# Fitting a nanobody to a helical face of Polaribacter filamentus lysozyme

The site on this lysozyme from Polaribacter filamentus poses a problem of mixed chemistry. Leucine and phenylalanine side chains lie along a helix among arginines and a glutamine, with loops close by. A binder has to shield the greasy parts from water without leaving the polar groups short of partners. Every structure and outcome here is a computed prediction, and none comes from an assay.

The target, possibly one domain of the full protein: MSKLKYLIIHCTATPEGREVTKEDIEQWHLVERGWSRVGYRDIIHLNGGLENLIDYNQDDTIDPWEISNGAHGFNGNSAHVVYVGGTEKNDIKKSKDTRTFEQHRSLQLYVLFMILRHPNIKVIGHNEVSKKDCPGFNVGEWLRSICVDEINIGLKK

The starting nanobody, 123 residues long: QVQLQESGGGLVQAGGSLRLSCAASERSDNLLAMGWFRQAPGREREFLAQIIWSNGATYYAESVKDRTTISRDNAKNTVYLEMNNLNADDTGIYFCAAAIILSRDSYRAGIYWGQGTQVTVSS

Modelled complex:
């Protein structure tokens, strides 16, 4: 695995307030999509709880589907974190920043810890490297609002 | 205002050990994590170890994990780095860093660095 260069922030693209479990992610990625491993390192639950989804000592998990469909060039150099939520309560097709207060705080801590370990890491949203609306907010604007240095922000403004 | 003060640097013989400390001038409940880094002349700053303040979980750079220990004293807001079996490649400036809550009314936090302490390993 190459040196970690990116932290990519995702949402589960599920309605605001709906719980998502580790088992749900495993069902979606391993069973329904047939991936060899779960596509996220860690998940941040509605109550802000952080849960590890794959072995922490693996630098990265990028499935073959993402390599072929638009995450090209990020293989082996990215970590992926997901928060539960990302769409409107009554319309799964409408993207929304659904982060609870606790998720906001946990994601902030996750980012700061990654920068502490990897001082030159770039933190980006899934929507900066794919056609998707995930994670439902502008990551660069958010990072600036919590005083993250520009050297750690994004591919694009 | 947040201040981080490293101590414990100096001249060490090859094969010896170092023990560094870094005290944070901040409330314990505002500390999120602390870590240690080093920088040799002409090289990029290198991560060594970090510790999560709330639960004591530790993480180490693979290159040094077999001879390095990070620990903490919660009461003194102090993080320690112990590294054994030193060699000339361990010479450099050692920095501590902390992730600290800046405002409890918002989601703001920041990363702060100490001034660094020189460690020189003689062969």
């Amino acid at each position: 695995m190459s040196k970690l260069k990116y932290l990519i922030i995702h949402c589960t693209a599920t309605p605001e307030g709906r719980e998502v479990t580790k088992e749900d992610i495993e069902q979606w990625h391993l069973v329904e999509r047939g991936w060899s491993r779960v596509g996220y390192r860690d998940i941040i639950h509605l109550n802000g709880g952080l849960e590890n989804l794959i072995d922490y000592n693996q630098d990265d998990t990028i499935d073959p589907w993402e390599i072929s469909n638009g995450a090209h060039g990020f293989n082996g150099n990215s970590a992926h974190v997901v928060y539960v939520g990302g769409t409107e309560k009554n319309d799964i097709k409408k993207s929304k920043d659904t982060r609870t207060f606790e998720q906001h705080r946990s994601l902030q801590l996750y980012v700061l810890f990654m920068i502490l370990r990897h001082p030159n890491i770039k933190v980006i949203g899934h929507n900066e490297v794919s056609k998707k609306d995930c994670p439902g907010f502008n990551v660069g604007e958010w990072l600036r609002s919590i005083c993250v240095d520009e050297i750690n922000i994004g591919l694009k403004k | 205002q947040v201040q981080l003060q490293e101590s414990g640097g100096g001249l060490v013989q090859a094969g010896g050990s170092l023990r560094l400390s870094c005290a944070a001038s901040e409330r314990s409940d505002n500390l999120l994590a602390m870590g240690w880094f080093r920088q040799a002349p002409g090289r990029e700053r290198e991560f060594l170890a970090q510790i999560i303040w709330s639960n004591g979980a530790t993480y180490y750079a693979e290159s040094v994990k077999d001879r390095t220990t990070i620990s903490r004293d919660n009461a003194k807001n102090t993080v320690y780095l112990e590294m054994n079996n030193l060699n000339a490649d361990d010479t450099g400036i050692y920095f501590c860093a902390a992730a600290i809550i800046l405002s409890r009314d918002s989601y703001r936090a920041g990363i702060y660095w100490g001034q660094g302490t020189q460690v020189t390993v003689s062969s």

Numbering is sequential along each chain and follows no antibody scheme. All swaps are in the binder. Each step is applied to the incumbent, the best design so far, and compared with it. The first incumbent is the starting nanobody, which cannot be placed on the target with confidence.

## Step 1: I52A+Y59R

I52A+Y59R underperforms the starting design in silico and is discarded. In CDR2, a branched hydrophobe shrinks to a methyl group and an aromatic ring gives way to a positive charge. Neither design has a reliable pose, so contacts cannot explain the result.

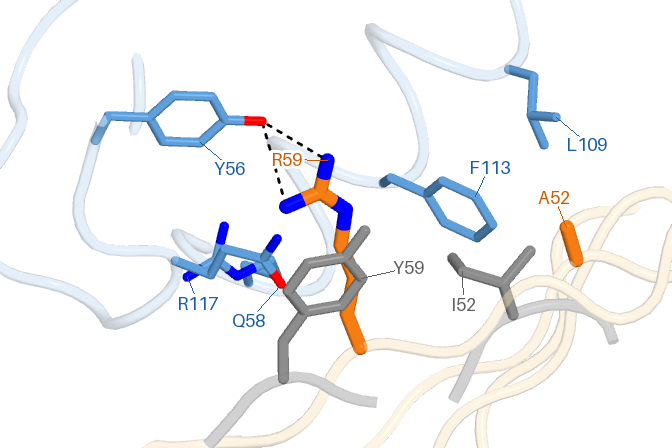
Y59R and I52A with target Y56, Q58, L109, F113 and R117, showing old side chains in gray, new ones in orange and target residues in blue. Dashes in these pictures mark polar contacts in a single prediction; the discussion ignores those that don't recur across predictions.

## Step 2: D105V

D105V also underperforms in silico, and the starting design stays. The swap replaces an acid in CDR3 with a small hydrophobe. The binding mode is uncertain both before and after, leaving no structural explanation.

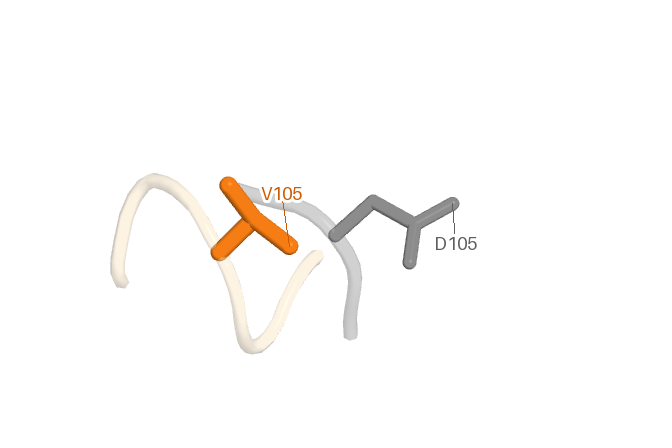
D105V, with the old binder laid onto the new pose and no target residue near enough to draw.

## Step 3: L32H

With L32H, the design underperforms in silico and is set aside. Histidine brings a polar ring to an aliphatic position in CDR1. That could be unhelpful against a greasy surface, but the placement remains too doubtful to tell.

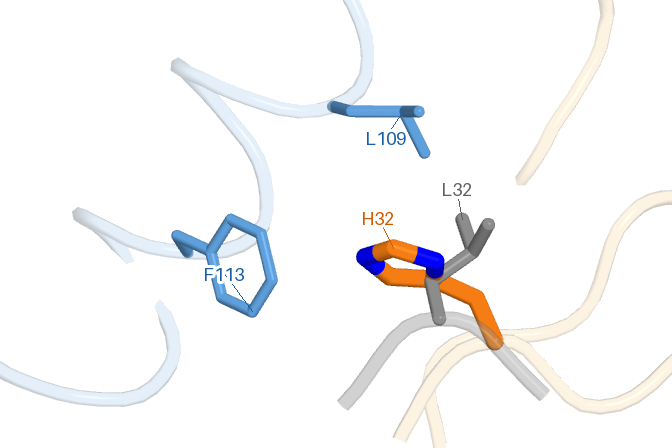
L32H alongside target L109 and F113.

## Step 4: L32I

L32I outperforms the starting design in silico and becomes the incumbent. A credible pose now appears, with binder I32 resting against target L109 and F113. Isoleucine is as large and nonpolar as leucine but branches nearer the backbone, so the benefit probably comes from shape, either at the contact or within CDR1.

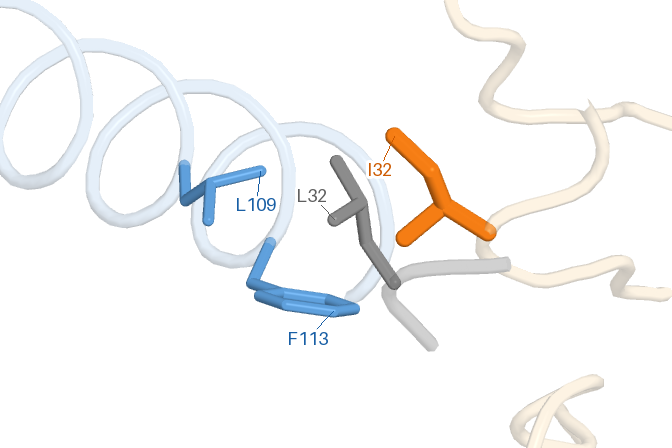
L32I next to target L109 and F113.

## Step 5: A99I+Y107F+R108E

A99I+Y107F+R108E outperforms the incumbent by a wide margin in silico, and all three CDR3 swaps are kept. Binder A99 only grazes target L116, whereas I99 nestles against L112, F113 and L116. Binder Y107 lies on target F101 and R105 and makes a backbone hydrogen bond to Q108. F107 lacks that bond but spreads across F101, R105, Q108 and L109.

Binder R108 hydrogen-bonds to the backbone of target S145, while E108 merely brushes target Q108. Binder E44 also loses its hydrogen bond to target N120, and binder A109 its packing against Q108. Broader nonpolar burial seems to outweigh these losses, though no single swap can take the credit.

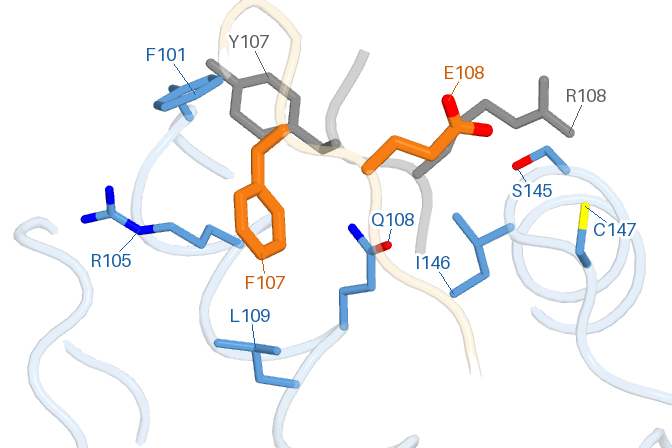
Y107F and R108E with target F101, R105, Q108, L109, S145, I146 and C147.

## Step 6: A33P+I99V

A33P+I99V heavily underperforms in silico and is dropped. In CDR1, P33 keeps the alanine's contact with target F113 and adds L116, but the shorter V99 holds only L112 and F113, letting go of L116. Binder I52 also leaves target F113, and binder W113 leaves target P119. Proline may distort the loop, valine may underfill its space, or both.

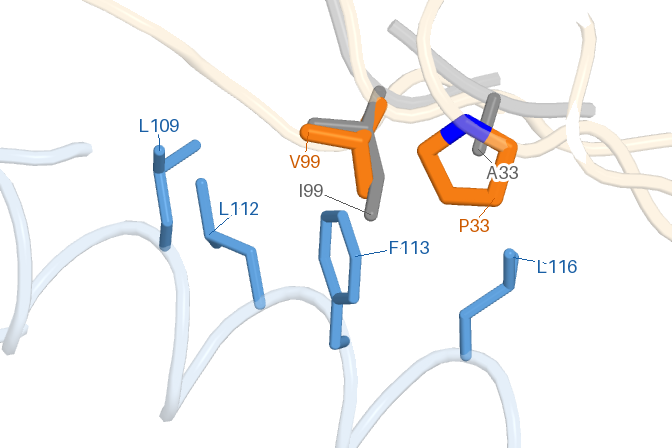
I99V and A33P among target L109, L112, F113 and L116.

## Step 7: I52M+S106F+F107E

The incumbent survives I52M+S106F+F107E, which underperforms in silico. Binder M52 keeps the isoleucine's contact with target F113, and binder Q50 gains one there. Position 106 trades a glancing touch on target F101 for another on R105. The clearest change is at binder 107, where glutamate retains only F101 and gives up R105, Q108 and L109. A flexible acid is plausibly a poor substitute for a broad ring, even with an arginine nearby.

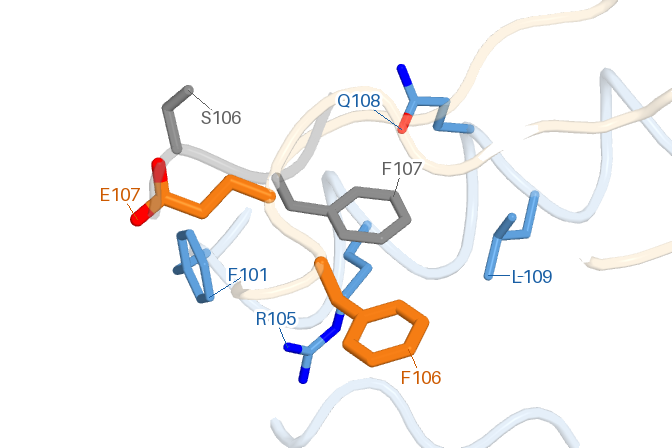
F107E and S106F beside target F101, R105, Q108 and L109.

## Step 8: I99L+D105L+F107Y

I99L+D105L+F107Y underperforms in silico and is not carried forward. Binder L99 stays against target L112 and F113 but misses L116, despite matching isoleucine in size. L105 lacks even the aspartate's faint contact with target F101. Y107 keeps only R105 from the phenylalanine's footprint, perhaps because its hydroxyl shifts the ring. The thinner packing at 99 and 107 could account for the result, but their effects cannot be separated.

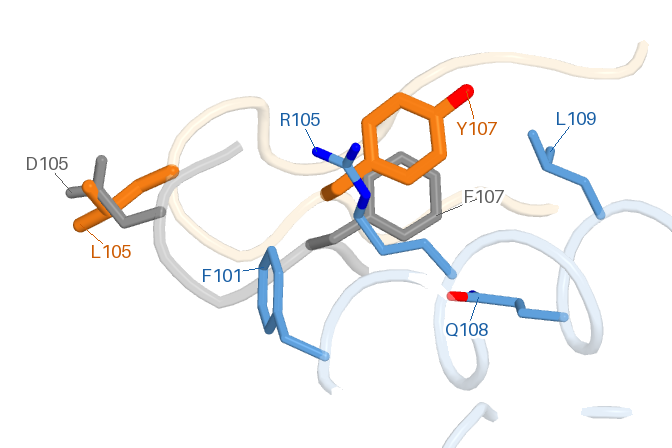
F107Y and D105L with target F101, R105, Q108 and L109.

## Step 9: R104I

R104I matches the incumbent in silico, so the arginine stays. Neither side chain at this CDR3 position makes lasting contact with the target, which probably explains why exchanging a charge for a hydrophobe matters so little.

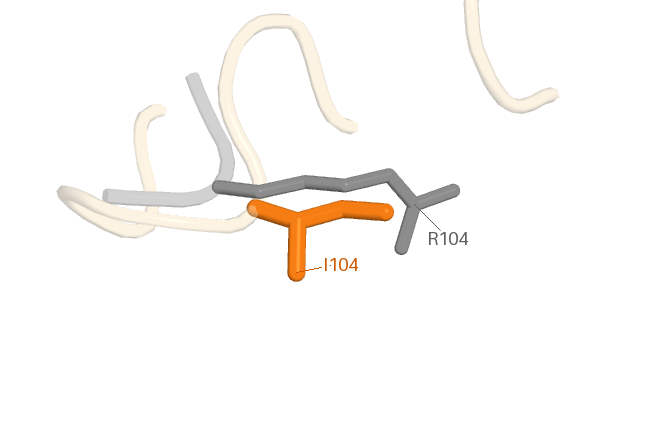
R104I, with no target residue within drawing range.

## Step 10: A109V

A109V performs about as well as the incumbent in silico and is not adopted. Both residues make a backbone hydrogen bond to target Q108, and valine adds packing against target Q108, L109 and L112. The contacts do not explain why this extra coverage brings no gain.

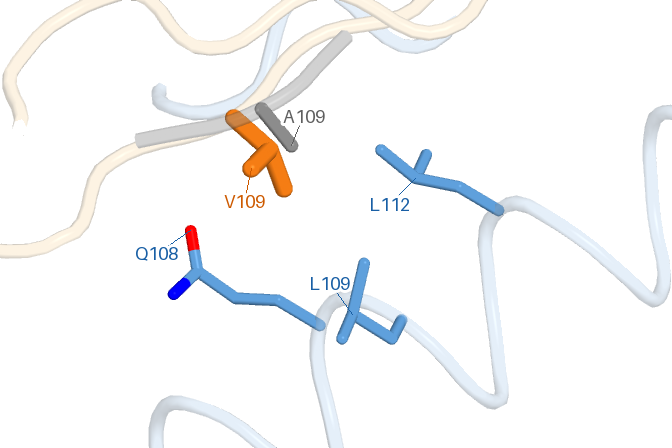
A109V against target Q108, L109 and L112.

## Step 11: D105V+G110R

D105V+G110R outperforms the incumbent in silico and takes its place. Binder V105 skims target F101 just as the aspartate does. G110 only brushes target L112, while R110 reaches C147 in a target loop. That is a packing contact, a reminder that arginine offers a long hydrocarbon stem as well as a charge.

The new contact makes G110R a tempting explanation, but it is never tested alone. D105V underperforms by itself in step 2, although on a design with no reliable pose, so its share here is unknown.

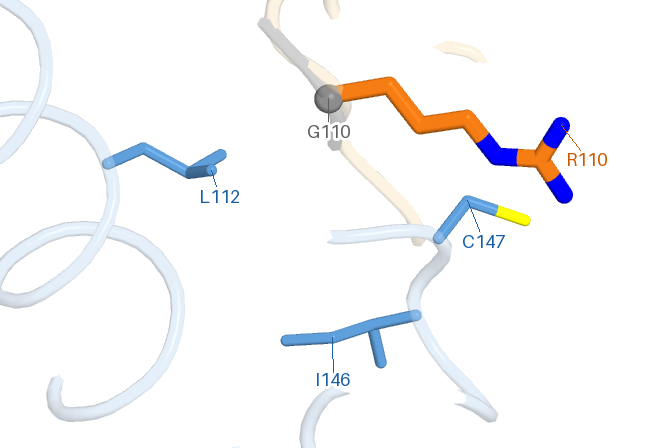
G110R with target L112, I146 and C147, the old binder being laid onto the new pose.

## Step 12: N55S+I111L

N55S+I111L is level with the new incumbent in silico and is passed over. Position 55 in CDR2 stays clear of the target with either residue. In CDR3, I111 lies against target L112 and L116, whereas L111 turns to I115. One aliphatic contact patch appears to substitute for another.

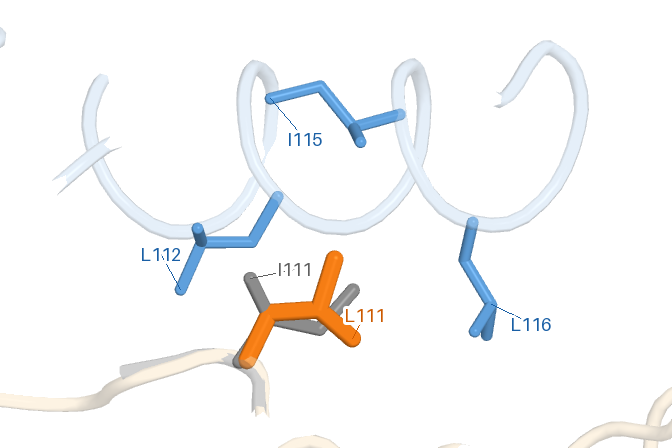
I111L near target L112, I115 and L116.

## Step 13: I32L+Y59F

Little changes in silico with I32L+Y59F, and the incumbent stands. Binder I32 now sits against target F113, and the restored leucine only grazes L109 and F113. F59 lies against target R117 as the tyrosine does, suggesting that the ring supplies this contact. The advantage of isoleucine in step 4 may matter less now that CDR3 covers more of the helix, or Y59F may offset its loss.

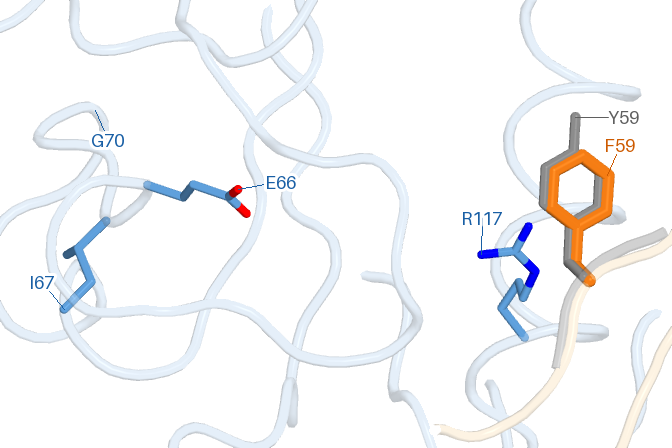
Y59F with target E66, I67, G70 and R117.

## Step 14: R104V

R104V ties with the incumbent in silico and is left out. In the current pose binder R104 just reaches target F101, and valine does the same. As in step 9, the position seems too peripheral for its chemistry to count.

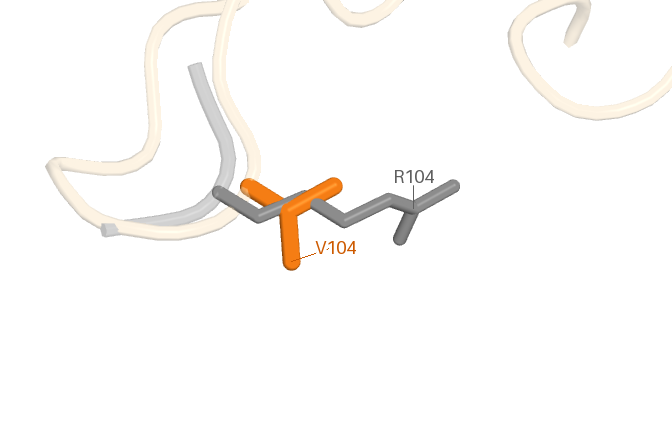
R104V, with no target residue close enough to appear.

## Step 15: I99V+E108T

I99V+E108T underperforms in silico, leaving the incumbent in place. Binder V99 keeps target L112 and L116 but loses F113. T108, like the glutamate, makes only passing contact with target Q108. Valine gives up a different neighbour than in step 6, which suggests that it is too short to span the whole patch. A cost from removing the charge at binder 108 remains possible.

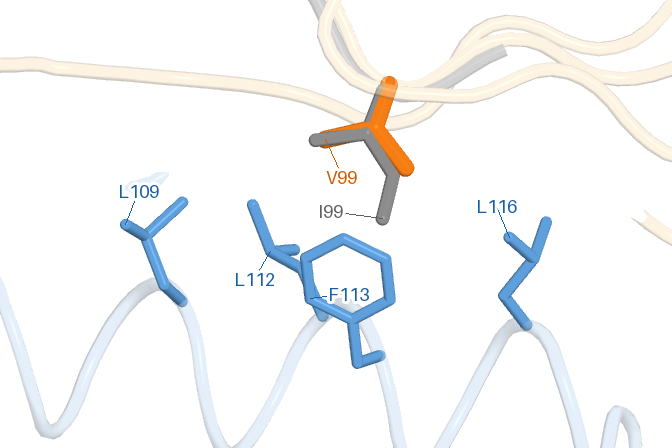
I99V among target L109, L112, F113 and L116.

## Step 16: R104Y+S106N

In silico, R104Y+S106N neither outperforms nor underperforms the incumbent, which is retained. Both CDR3 positions only skim target F101, before and after. Binder F107 gains a backbone hydrogen bond to target Q108 without visible benefit, perhaps because such a bond largely replaces one to water.

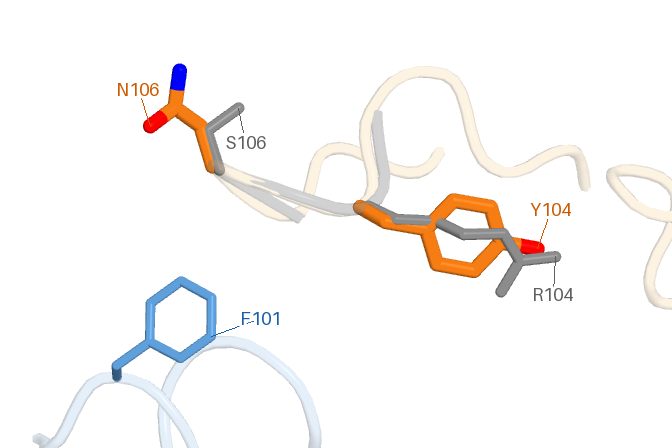
S106N and R104Y near target F101.

## Step 17: A33Y+R104L+S106I

A33Y+R104L+S106I comes out roughly even in silico and is not kept. Binder Y33 extends the alanine's contact with target F113 to include L116. L104 and I106 remain marginal, both brushing target F101 and the latter also H104.

Elsewhere, binder E44 gains a hydrogen bond to target N120, F107 a backbone hydrogen bond to Q108, and W113 a contact with L116. Against that, binder I32 loses target F113, and Q50 loses its packing against L116 and R117. The bulky tyrosine may be displacing its neighbours, so that gains and losses cancel.

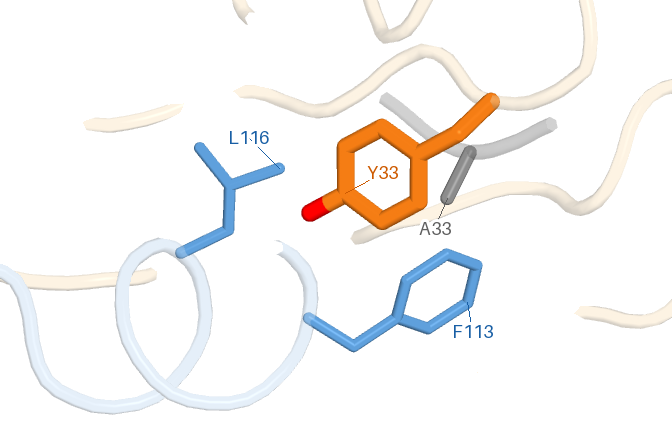
A33Y beside target F113 and L116.

## Step 18: Q50F+S106R+I111V

Q50F+S106R+I111V underperforms in silico and is rejected. In CDR2, Q50 lies along target L116 and R117 and hydrogen-bonds to R117. F50 contacts F113 and L116 instead, and its ring cannot replace the amide's bond. R106 grazes target F101 as serine does, while the smaller V111 keeps L112 but loses L116.

Binder F107 gains the backbone hydrogen bond to target Q108, but binder Y59 comes off R117 and W113 comes off P119. The weakened hold around R117 and the reduced bulk at 111 are both plausible causes.

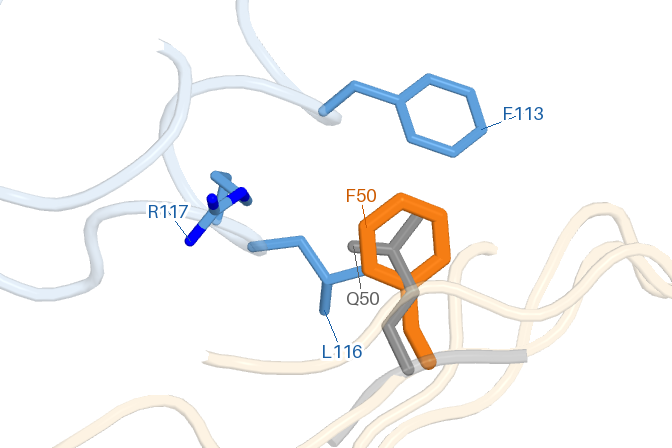
Q50F with target F113, L116 and R117.

## The resulting design

The best design is the incumbent from step 11, carrying L32I+A99I+D105V+Y107F+R108E+G110R. It far outperforms the starting nanobody in silico, and its interface is predicted with confidence.

Its sequence: QVQLQESGGGLVQAGGSLRLSCAASERSDNLIAMGWFRQAPGREREFLAQIIWSNGATYYAESVKDRTTISRDNAKNTVYLEMNNLNADDTGIYFCAAIIILSRVSFEARIYWGQGTQVTVSS

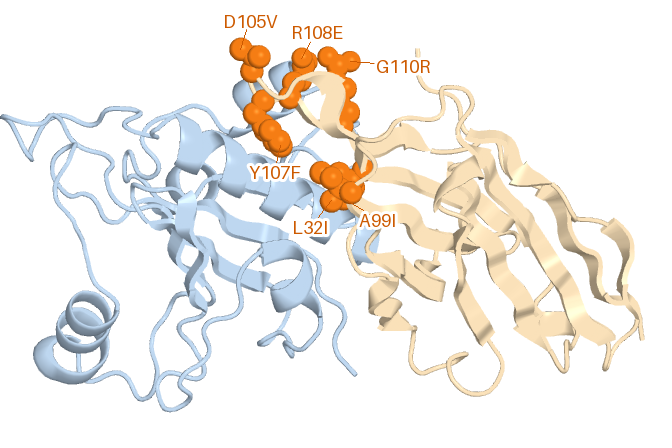
The whole final complex, with the target in pale blue, the binder in pale orange and side chains that differ from the start as orange spheres.

## What this target wants from a binder

The predictions favor well-fitted nonpolar side chains over target L112, F113 and L116. Binder I99 touches all three, I111 shares L112 and L116, and I32, A33 and I52 gather around F113. At one end of this patch, binder F107 covers target F101, R105, Q108 and L109, while the backbone of binder A109 hydrogen-bonds to Q108. Isoleucine at 99 and phenylalanine at 107 are the favored choices, although the evidence for each comes from combined swaps.

At the other end, the predictions favor keeping a hydrogen-bonding partner for target R117, supplied by binder Q50, with aromatic rings at 47 and 59 alongside. The framework contributes beyond F47: binder F37 meets target L116 and P119, R45 and W113 lie against P119, and E44 and the backbone of R45 engage N120. The long side chain of binder R110 extends the interface to target C147.

The choices to avoid are those found in underperforming designs: valine or leucine at 99, glutamate or tyrosine at 107, histidine at 32, proline at 33, and phenylalanine at 50 together with valine at 111. Binder positions 55, 104 and 106 make little or no contact and appear tolerant, and extra hydrophobic bulk at 104, 106 or 109 brings no predicted gain. The predictions favor covering the central nonpolar patch closely while preserving the polar contact with R117 at its edge.